# Side-chain swaps in a minibinder for inhibitor of growth family member 3

Target, inhibitor of growth family member 3: MLYLEDYLEMIEQLPMDLRDRFTEMREMDLQVQNAMDQLEQRVSEFFMNAKKNKPEWREEQMTSIKKDYYKALEDADEKVQLANQIYDLFSHRSQKSITK

Starting binder, 91 residues: DRRERRRLERERAAEKAVEFAREWVDEFAERVDPDDPEAEELFGEIAELAEDYADGVKDEVVRLDAAEEVLERMEKVVRDLDDDDDDDDDD

Predicted complex (target, then binder):
């Protein structure tokens, strides 16, 4: 049986925490989208200019582009950790509110 | 395949987060006073944020996987062009 006080806590506290977490993930999602937009532009410029430039330029661009890509992957993996925290947060708090 | 494993992990995490948020909103909406506009607005906001996140992750997973394929192609192009420059015949 859910008591009134427990019900009010679930309505006010848990929803606000969830909103905050999804807002944080949305902001990180936009950061990754911006990084990928810039990466795609650099890749396009690489393929357009690779033949007419020297091998040193090709290597420098390739190394820099790969670095940008792995940074974007790292940020995307961080979002996975936030998604798991959301799942844990609601599973734990929902159980606590229902049983106590 | 490491690339495919990472792609599937990201897709699965996004699907779980969205599914949980939808289930949570539905479950608690049955328990809240339907005439409470603040609760209704908050639940709607959470659902919208979860859907926006899910849409972004689906596009992101495709873009990151495509970019990795492009990086592999870029490496091949660099090797091929470097080999052509070493030949001396057309320069």
């Amino acid at each position: 049986m859910l008591y009134l006080e427990d019900y009010l806590e679930m309505i006010e506290q848990l929803p606000m925490d969830l909103r905050d977490r999804f807002t944080e993930m949305r902001e990180m999602d936009l950061q990754v989208q911006n990084a990928m937009d810039q990466l795609e532009q650099r890749v396009s410029e690489f393929f357009m200019n690779a033949k007419k430039n020297k091998p040193e330029w090709r290597e420098e661009q390739m190394t820099s582009i790969k670095k940008d890509y792995y940074k974007a992957l790292e940020d995307a993996d961080e979002k996975v950790q936030l998604a798991n925290q959301i799942y844990d947060l609601f599973s734990h708090r929902s159980q606590k509110s229902i049983t106590k | 395949d490491r690339r495919e494993r990472r792609r599937l992990e990201r897709e699965r995490a996004a699907e779980k987060a969205v599914e949980f948020a939808r289930e949570w909103v539905d479950e608690f909406a049955e328990r809240v006073d339907p005439d409470d506009p603040e609760a209704e607005e908050l639940f709607g906001e959470i659902a919208e944020l979860a859907e926006d996140y899910a849409d972004g992750v689906k596009d992101e997973v495709v873009r990151l996987d495509a970019a990795e394929e492009v990086l592999e192609r870029m490496e091949k192009v660099v090797r091929d062009l470097d080999d052509d420059d070493d030949d001396d015949d057309d320069d």

The site runs along the target's helices. The binder's first helix and the start of its second meet target Pro15, Leu18, Phe22 and Phe90. The second continues past target Met36 and Tyr69 to Phe46, Phe47 and Met62, forming salt bridges along the way. All structures and changes in binding here are computed, and none has been checked by experiment.

## Phe28 to Trp

Binder Phe28, in the first helix, has no steady hold on the target. With Trp, predicted affinity is about unchanged, and the starting design remains the running best. The larger ring reaches target Ile11 and Leu14, but binder Trp24 loses Leu14, so the swap may just redistribute packing.

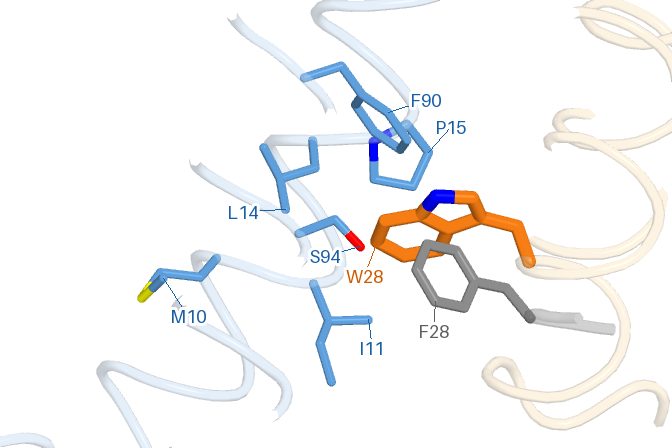
Phe28 to Trp near target Ile11, Leu14 and Pro15, with the old side chain gray, the new one orange and target residues blue. These views use one predicted model apiece and draw its polar contacts as dashes; the text goes by what most predictions agree on, which may be fewer bonds.

## Arg10 to Lys, Ala21 to Gly, Arg63 to Leu

Binder Arg10 pairs with target Asp77, Ala21 touches target Phe22, and Arg63 bridges to target Asp37 and Glu40. The modelled interface deteriorates, and the mutant is dropped. The pose shifts: Lys10 lies against target Met28 and Val32, Gly21 leaves Phe22, and Leu63 has no steady partner. Lost salt bridges and a helix-loosening glycine could both contribute.

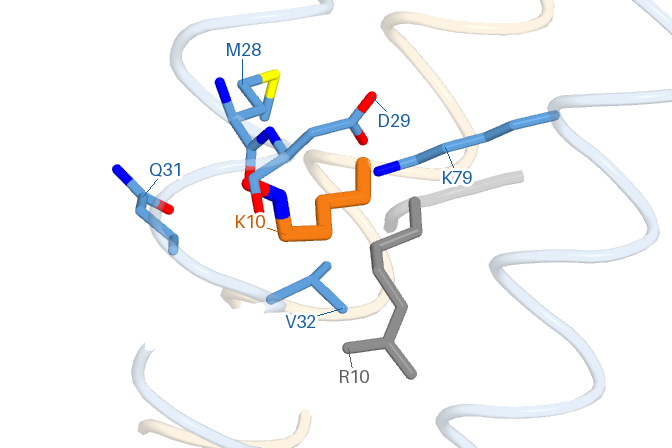
Arg10 to Lys near target Met28, Gln31, Val32 and Lys79, with the old binder laid onto the new pose.

## Arg73 to Lys

Binder Arg73, in the second helix, only grazes target Phe47. The mutant is about level by the score and is not kept. Lys grazes the same ring, and exchanging one positive side chain for another probably matters little at the margin.

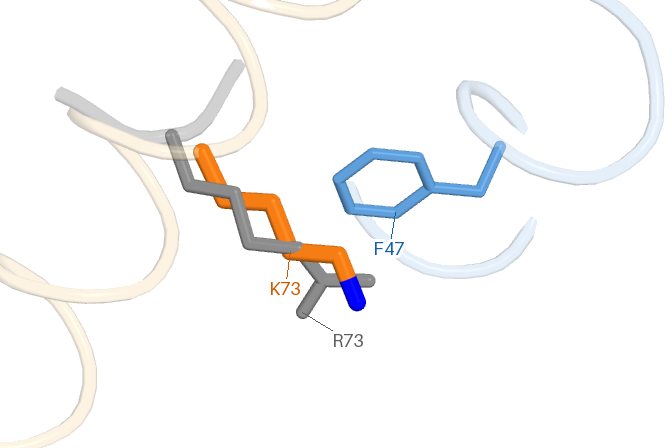
Arg73 to Lys beside target Phe47.

## Glu68 to Phe

Binder Glu68 sits at the edge of target Tyr69. Predicted affinity holds roughly steady, so Glu stays. Phe does pack against the tyrosine, but this contact may be too exposed to add much.

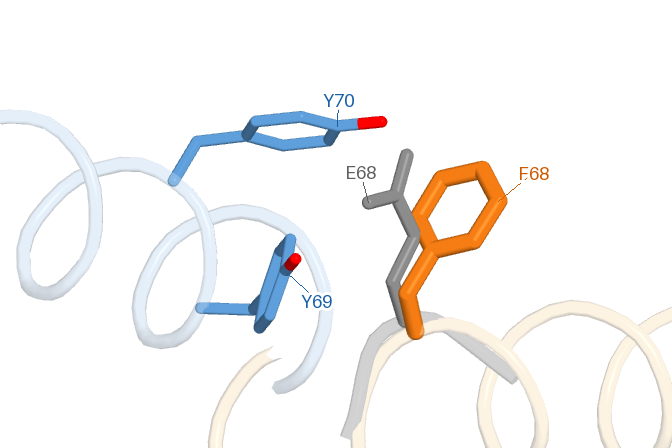
Glu68 to Phe beside target Tyr69 and Tyr70.

## Ala21 to Leu, Glu27 to Ile, Tyr53 to Asn

Binder Ala21 touches target Phe22, Glu27 has no steady partner, and Tyr53 lies against target Phe22, Met25 and Lys79. Predicted affinity rises, and this mutant becomes the running best.

Leu21 covers target Met25 as well as Phe22. Asn53 keeps Met25 and hydrogen-bonds to the target backbone at Phe22 and Arg26, while Ile27 stays out of contact. Shrinking one side chain may make room to enlarge the other, though no swap can be credited separately.

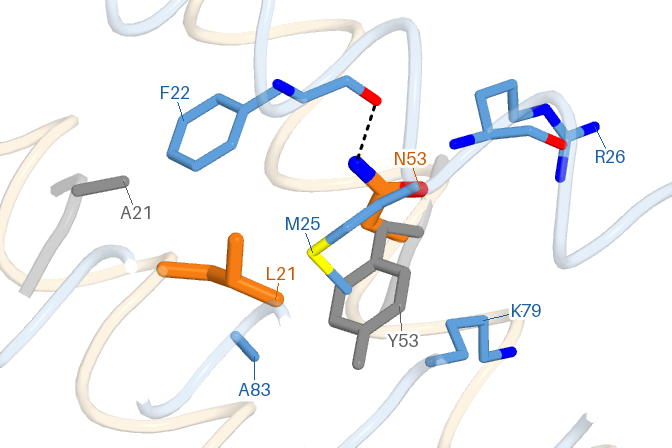
Tyr53 to Asn and Ala21 to Leu near target Phe22, Met25 and Arg26.

## Glu75 to Gln

Binder Glu75 rests on target Met62 and forms a salt bridge with target Lys66. The modelled interface is about as good with Gln, and the running best stands. The packing survives without the charge pair, suggesting that this bridge contributes little.

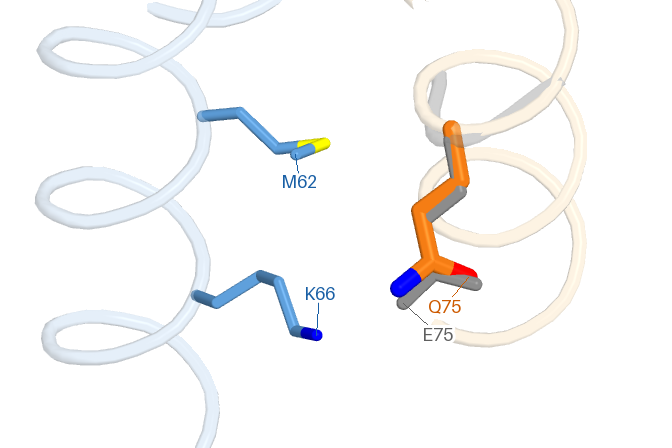
Glu75 to Gln beside target Met62 and Lys66.

## Ala50 to Ser, Arg63 to Tyr, Arg73 to Lys

Binder Ala50 contacts target Phe22, Arg63 lies along target Met36 while pairing with Asp37 and Glu40, and Arg73 brushes target Phe47. This mutant is expected to be a weaker binder and is set aside.

Ser50 still meets Phe22, Tyr63 keeps only Met36, and Lys73 has no steady contact. Since the Lys swap was neutral earlier, the likelier costs are the lost salt bridges and a polar hydroxyl beside the target's ring.

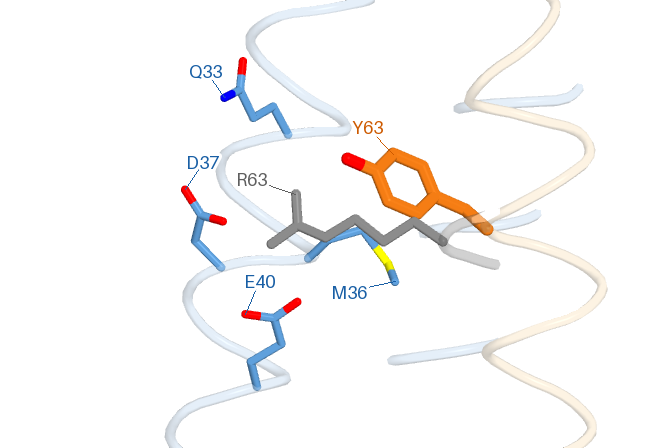
Arg63 to Tyr near target Met36, Asp37 and Glu40.

## Ala17 to Glu, Leu21 to Ser, Glu75 to His

Binder Ala17 is just within reach of target Ala83, Leu21 covers target Phe22 and Met25, and Glu75 meets target Met62 and Lys66. Predicted affinity decreases, so none of these swaps is kept.

Glu17 brings a charge against target Met25 and Ala83, and Ser21 scarcely reaches Phe22. His75 retains only Met62, as the harmless Gln did, which points toward poorer hydrophobic packing by the first helix.

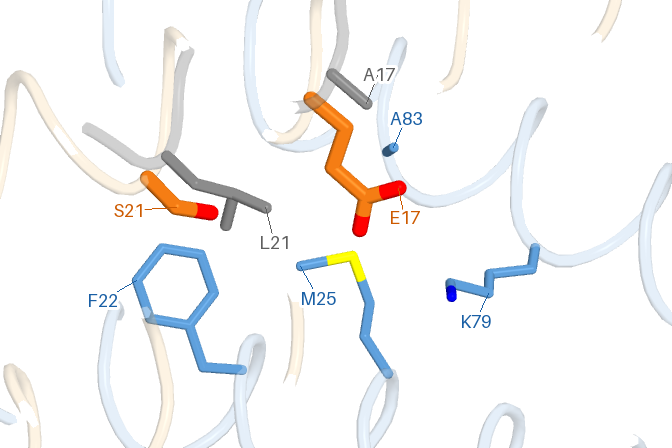
Ala17 to Glu and Leu21 to Ser near target Phe22, Met25 and Ala83.

## Leu64 to Tyr

Binder Leu64 nestles among target Met36, Tyr69 and Leu73, with a backbone hydrogen bond to Tyr69. The mutant is inferior by the score, and Leu stays. Tyr keeps target Leu73 and hydrogen-bonds to Asp77, but loses Met36 and Tyr69. The ring is probably too bulky to sit where leucine does.

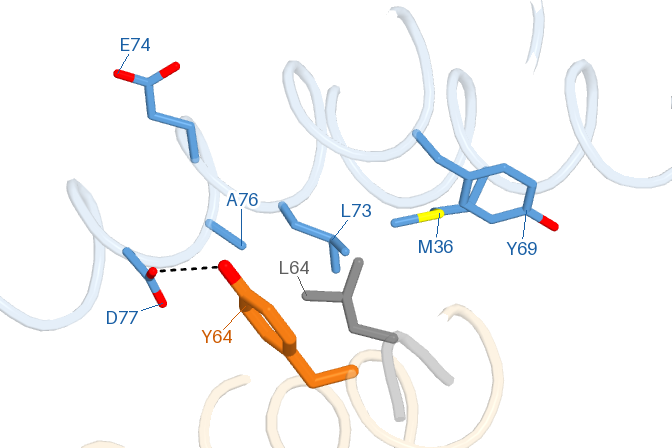
Leu64 to Tyr near target Met36, Tyr69, Leu73 and Asp77.

## Asp52 to Ser, Leu64 to Ala, Leu81 to Asp

Binder Asp52 leans on target Arg26, Leu64 occupies its hydrophobic nook, and Leu81 contacts target Ala50, Lys51 and Arg58. Predicted affinity barely moves, leaving the running best in place.

Ser52 and Ala64 give up nearly all contact. Asp81 forms a salt bridge with target Arg58, while binder Asp82 loses its own, and binder Arg10 regains target Asp77. Gains may offset losses, or position 64 may tolerate shrinking better than enlargement.

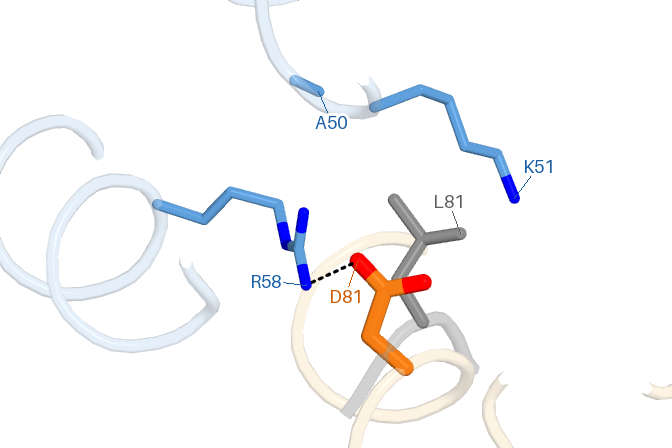
Leu81 to Asp near target Ala50, Lys51 and Arg58.

## Ala50 to Ile, Leu64 to Met, Val70 to Phe

All three binder residues face hydrophobic partners: Ala50 meets target Phe22, Leu64 meets target Met36, Tyr69 and Leu73, and Val70 meets target Phe47. The modelled interface deteriorates sharply, and the mutant is discarded. It has no reliable placement on the target, so new contacts cannot be read. Crowding by larger or longer side chains is one possible cause.

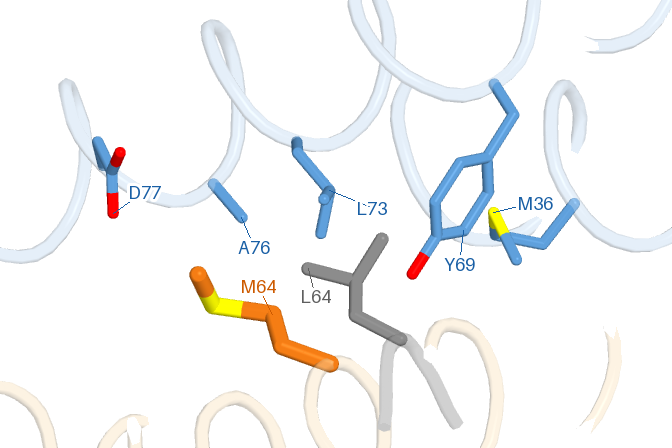
Leu64 to Met near target Met36, Tyr69 and Leu73.

## Glu68 to Tyr

In the running best, binder Glu68 lies against target Tyr69. The score shows no real difference with Tyr, which is not adopted. The new ring has the same partner and, like Phe before it, seems to offer nothing beyond what Glu supplies.

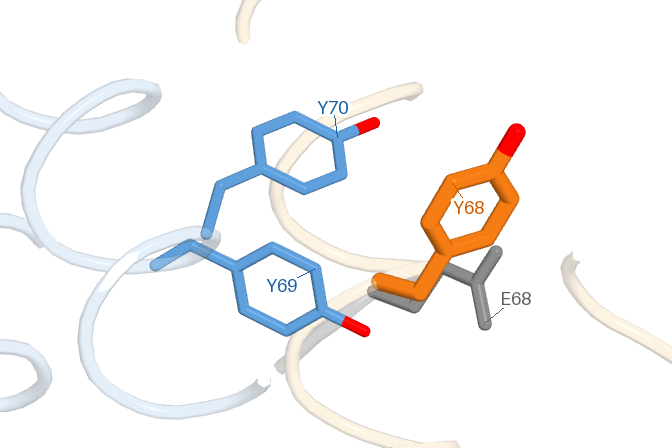
Glu68 to Tyr beside target Tyr69 and Tyr70.

## Phe43 to Tyr

Binder Phe43, early in the second helix, packs against target Pro15. Predicted affinity increases, making this the new running best. Tyr preserves the proline contact, and farther along, binder Met74 picks up target Phe47. The added hydroxyl could serve a polar partner, but this mutant's contacts do not clearly explain the gain.

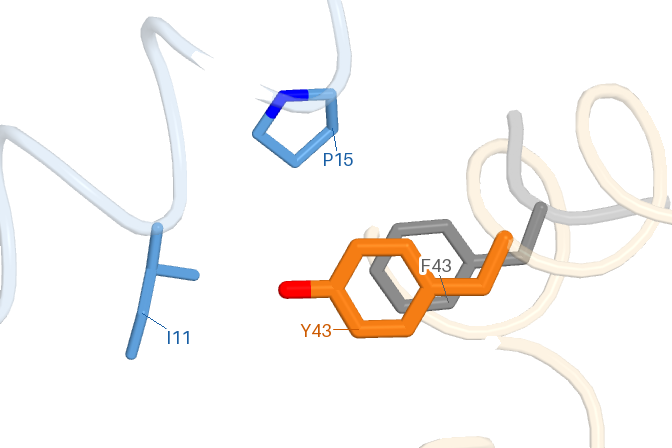
Phe43 to Tyr beside target Ile11 and Pro15.

## Leu71 to Phe

Binder Leu71 touches target Tyr69. With Phe, predicted affinity falls, so Leu is retained. The ring spreads across target Lys66, Tyr69 and Tyr70, but binder Leu64 loses both its packing and its backbone hydrogen bond with Tyr69. The extra bulk may disturb how this stretch of helix sits.

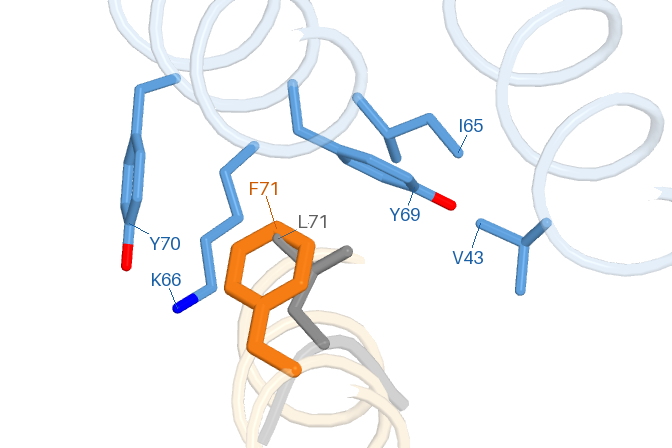
Leu71 to Phe near target Lys66, Tyr69 and Tyr70.

## Trp24 to Met, Glu60 to Ser, Asp90 to Pro

Binder Trp24 contacts target Leu18, Phe22 and Phe90. Binder Glu60 touches target Val32 and Ala76 and pairs with Lys79, but also sits near the like-charged Asp29. Asp90, at the binder's tail, has no steady partner. The mutant is expected to bind about equally well and is not carried forward.

Met24 trades target Leu18 for Ile86 and Tyr87, Ser60 hydrogen-bonds to target Asp29 and Gln33, and Pro90 stays free. Relief from repulsion may balance the lost salt bridge.

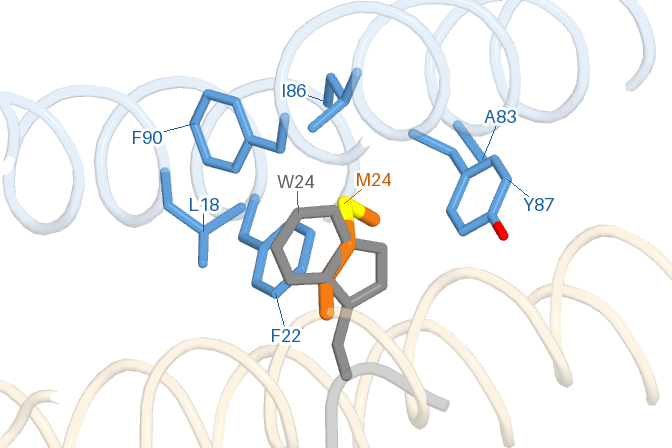
Trp24 to Met among target Leu18, Phe22, Ile86, Tyr87 and Phe90.

## Glu11 to Gln

Binder Glu11, in the first helix, makes no lasting target contact. Predicted affinity is essentially the same, and Glu stays. Gln makes none either, so this charge probably has little bearing on the interface.

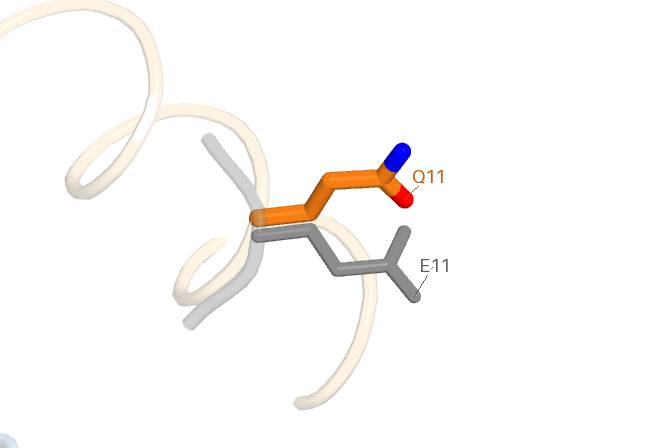
Glu11 to Gln, with no target residue close enough to draw.

## Tyr43 to Ile, Gly56 to Tyr, Arg63 to Glu

Binder Tyr43 rests on target Pro15, Gly56 skims target Asp29 and Lys79, and Arg63 meets target Met36, Asp37 and Glu40. This mutant is far inferior by the score and is dropped.

The pose shifts. Tyr56 packs and hydrogen-bonds around target Met25, Arg26 and Asp29, while Ile43 and Glu63 lose steady contact. The new ring may wedge the helices apart, and the target's acidic pair would be expected to repel Glu63, but these effects cannot be separated.

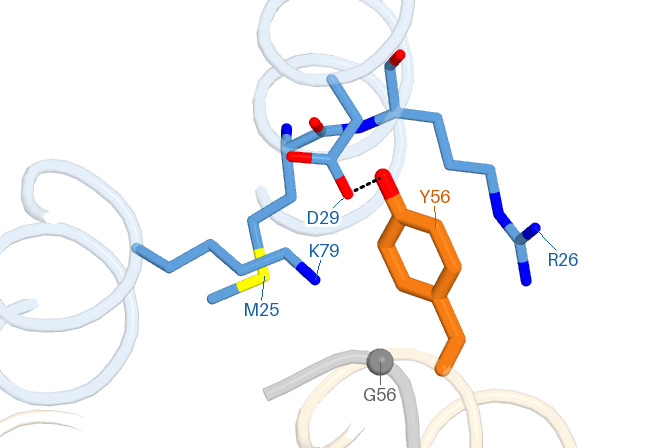
Gly56 to Tyr near target Met25, Arg26, Asp29 and Lys79, with the old binder laid onto the new pose.

## Pro34 to Val, Ile46 to Val, Asp89 to Leu

Binder Ile46 packs against target Pro15, Arg19 and Phe22, while Pro34 in the loop and Asp89 at the tail have no steady partners. The modelled interface improves, and the mutant takes over as the running best.

Val46 keeps the same partners, and Val34 and Leu89 remain out of contact. Binder Leu21 gains target Ala83, and binder Leu42 gains target Met16. A smaller residue at 46 may let the helices settle closer, though the other swaps could act indirectly.

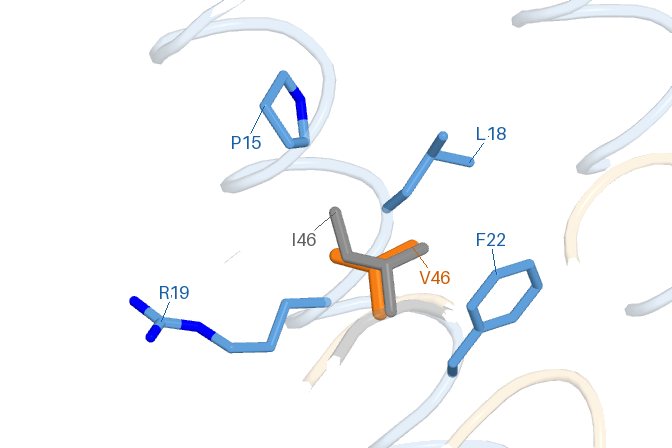
Ile46 to Val near target Pro15, Leu18, Arg19 and Phe22.

## The final design

The last mutant is the overall best. It carries Leu21, Ile27, Val34, Tyr43, Val46, Asn53 and Leu89, has a confidently modelled interface, and is far superior to the start by the score.

Final binder: DRRERRRLERERAAEKAVEFLREWVDIFAERVDVDDPEAEELYGEVAELAEDNADGVKDEVVRLDAAEEVLERMEKVVRDLDDDDDDDLDD

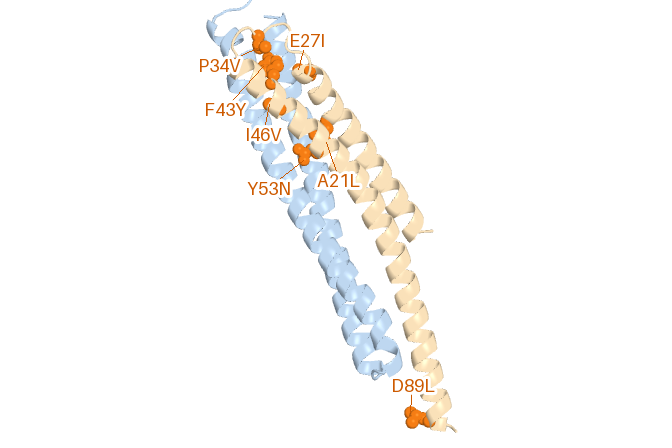
The final complex, with the target pale blue, the binder pale orange and side chains that differ from the start as orange spheres.

## What this target wants

The predictions favor snug hydrophobic packing around target Pro15, Phe22 and Met25. On the binder, that means Leu21, a large nonpolar residue at 24, and compact Val46 and Ala50, with Asn53 bonding to the target backbone. Tyr43 is the only swap that helps when tested alone, and in the final model it also hydrogen-bonds to the backbone of target Met10.

Farther along, the favored designs keep Arg63 opposite target Asp37 and Glu40. Every mutant replacing it fares worse, although each carries other swaps. Leucine suits binder positions 64 and 71, beside target Tyr69. Binder Met74, Val77 and Val78 cover the patch formed by target Phe46, Phe47 and Met62, though they are never varied.

The predictions argue against aromatic rings at binder positions 64 and 71 and, less directly, against bulk at 50, 56 and 70 or Gly and Ser at 21. The swaps tried alone at 11, 28, 68, 73 and 75 make little difference. Added contacts are no guarantee of higher predicted affinity, especially when they cost neighboring residues their packing.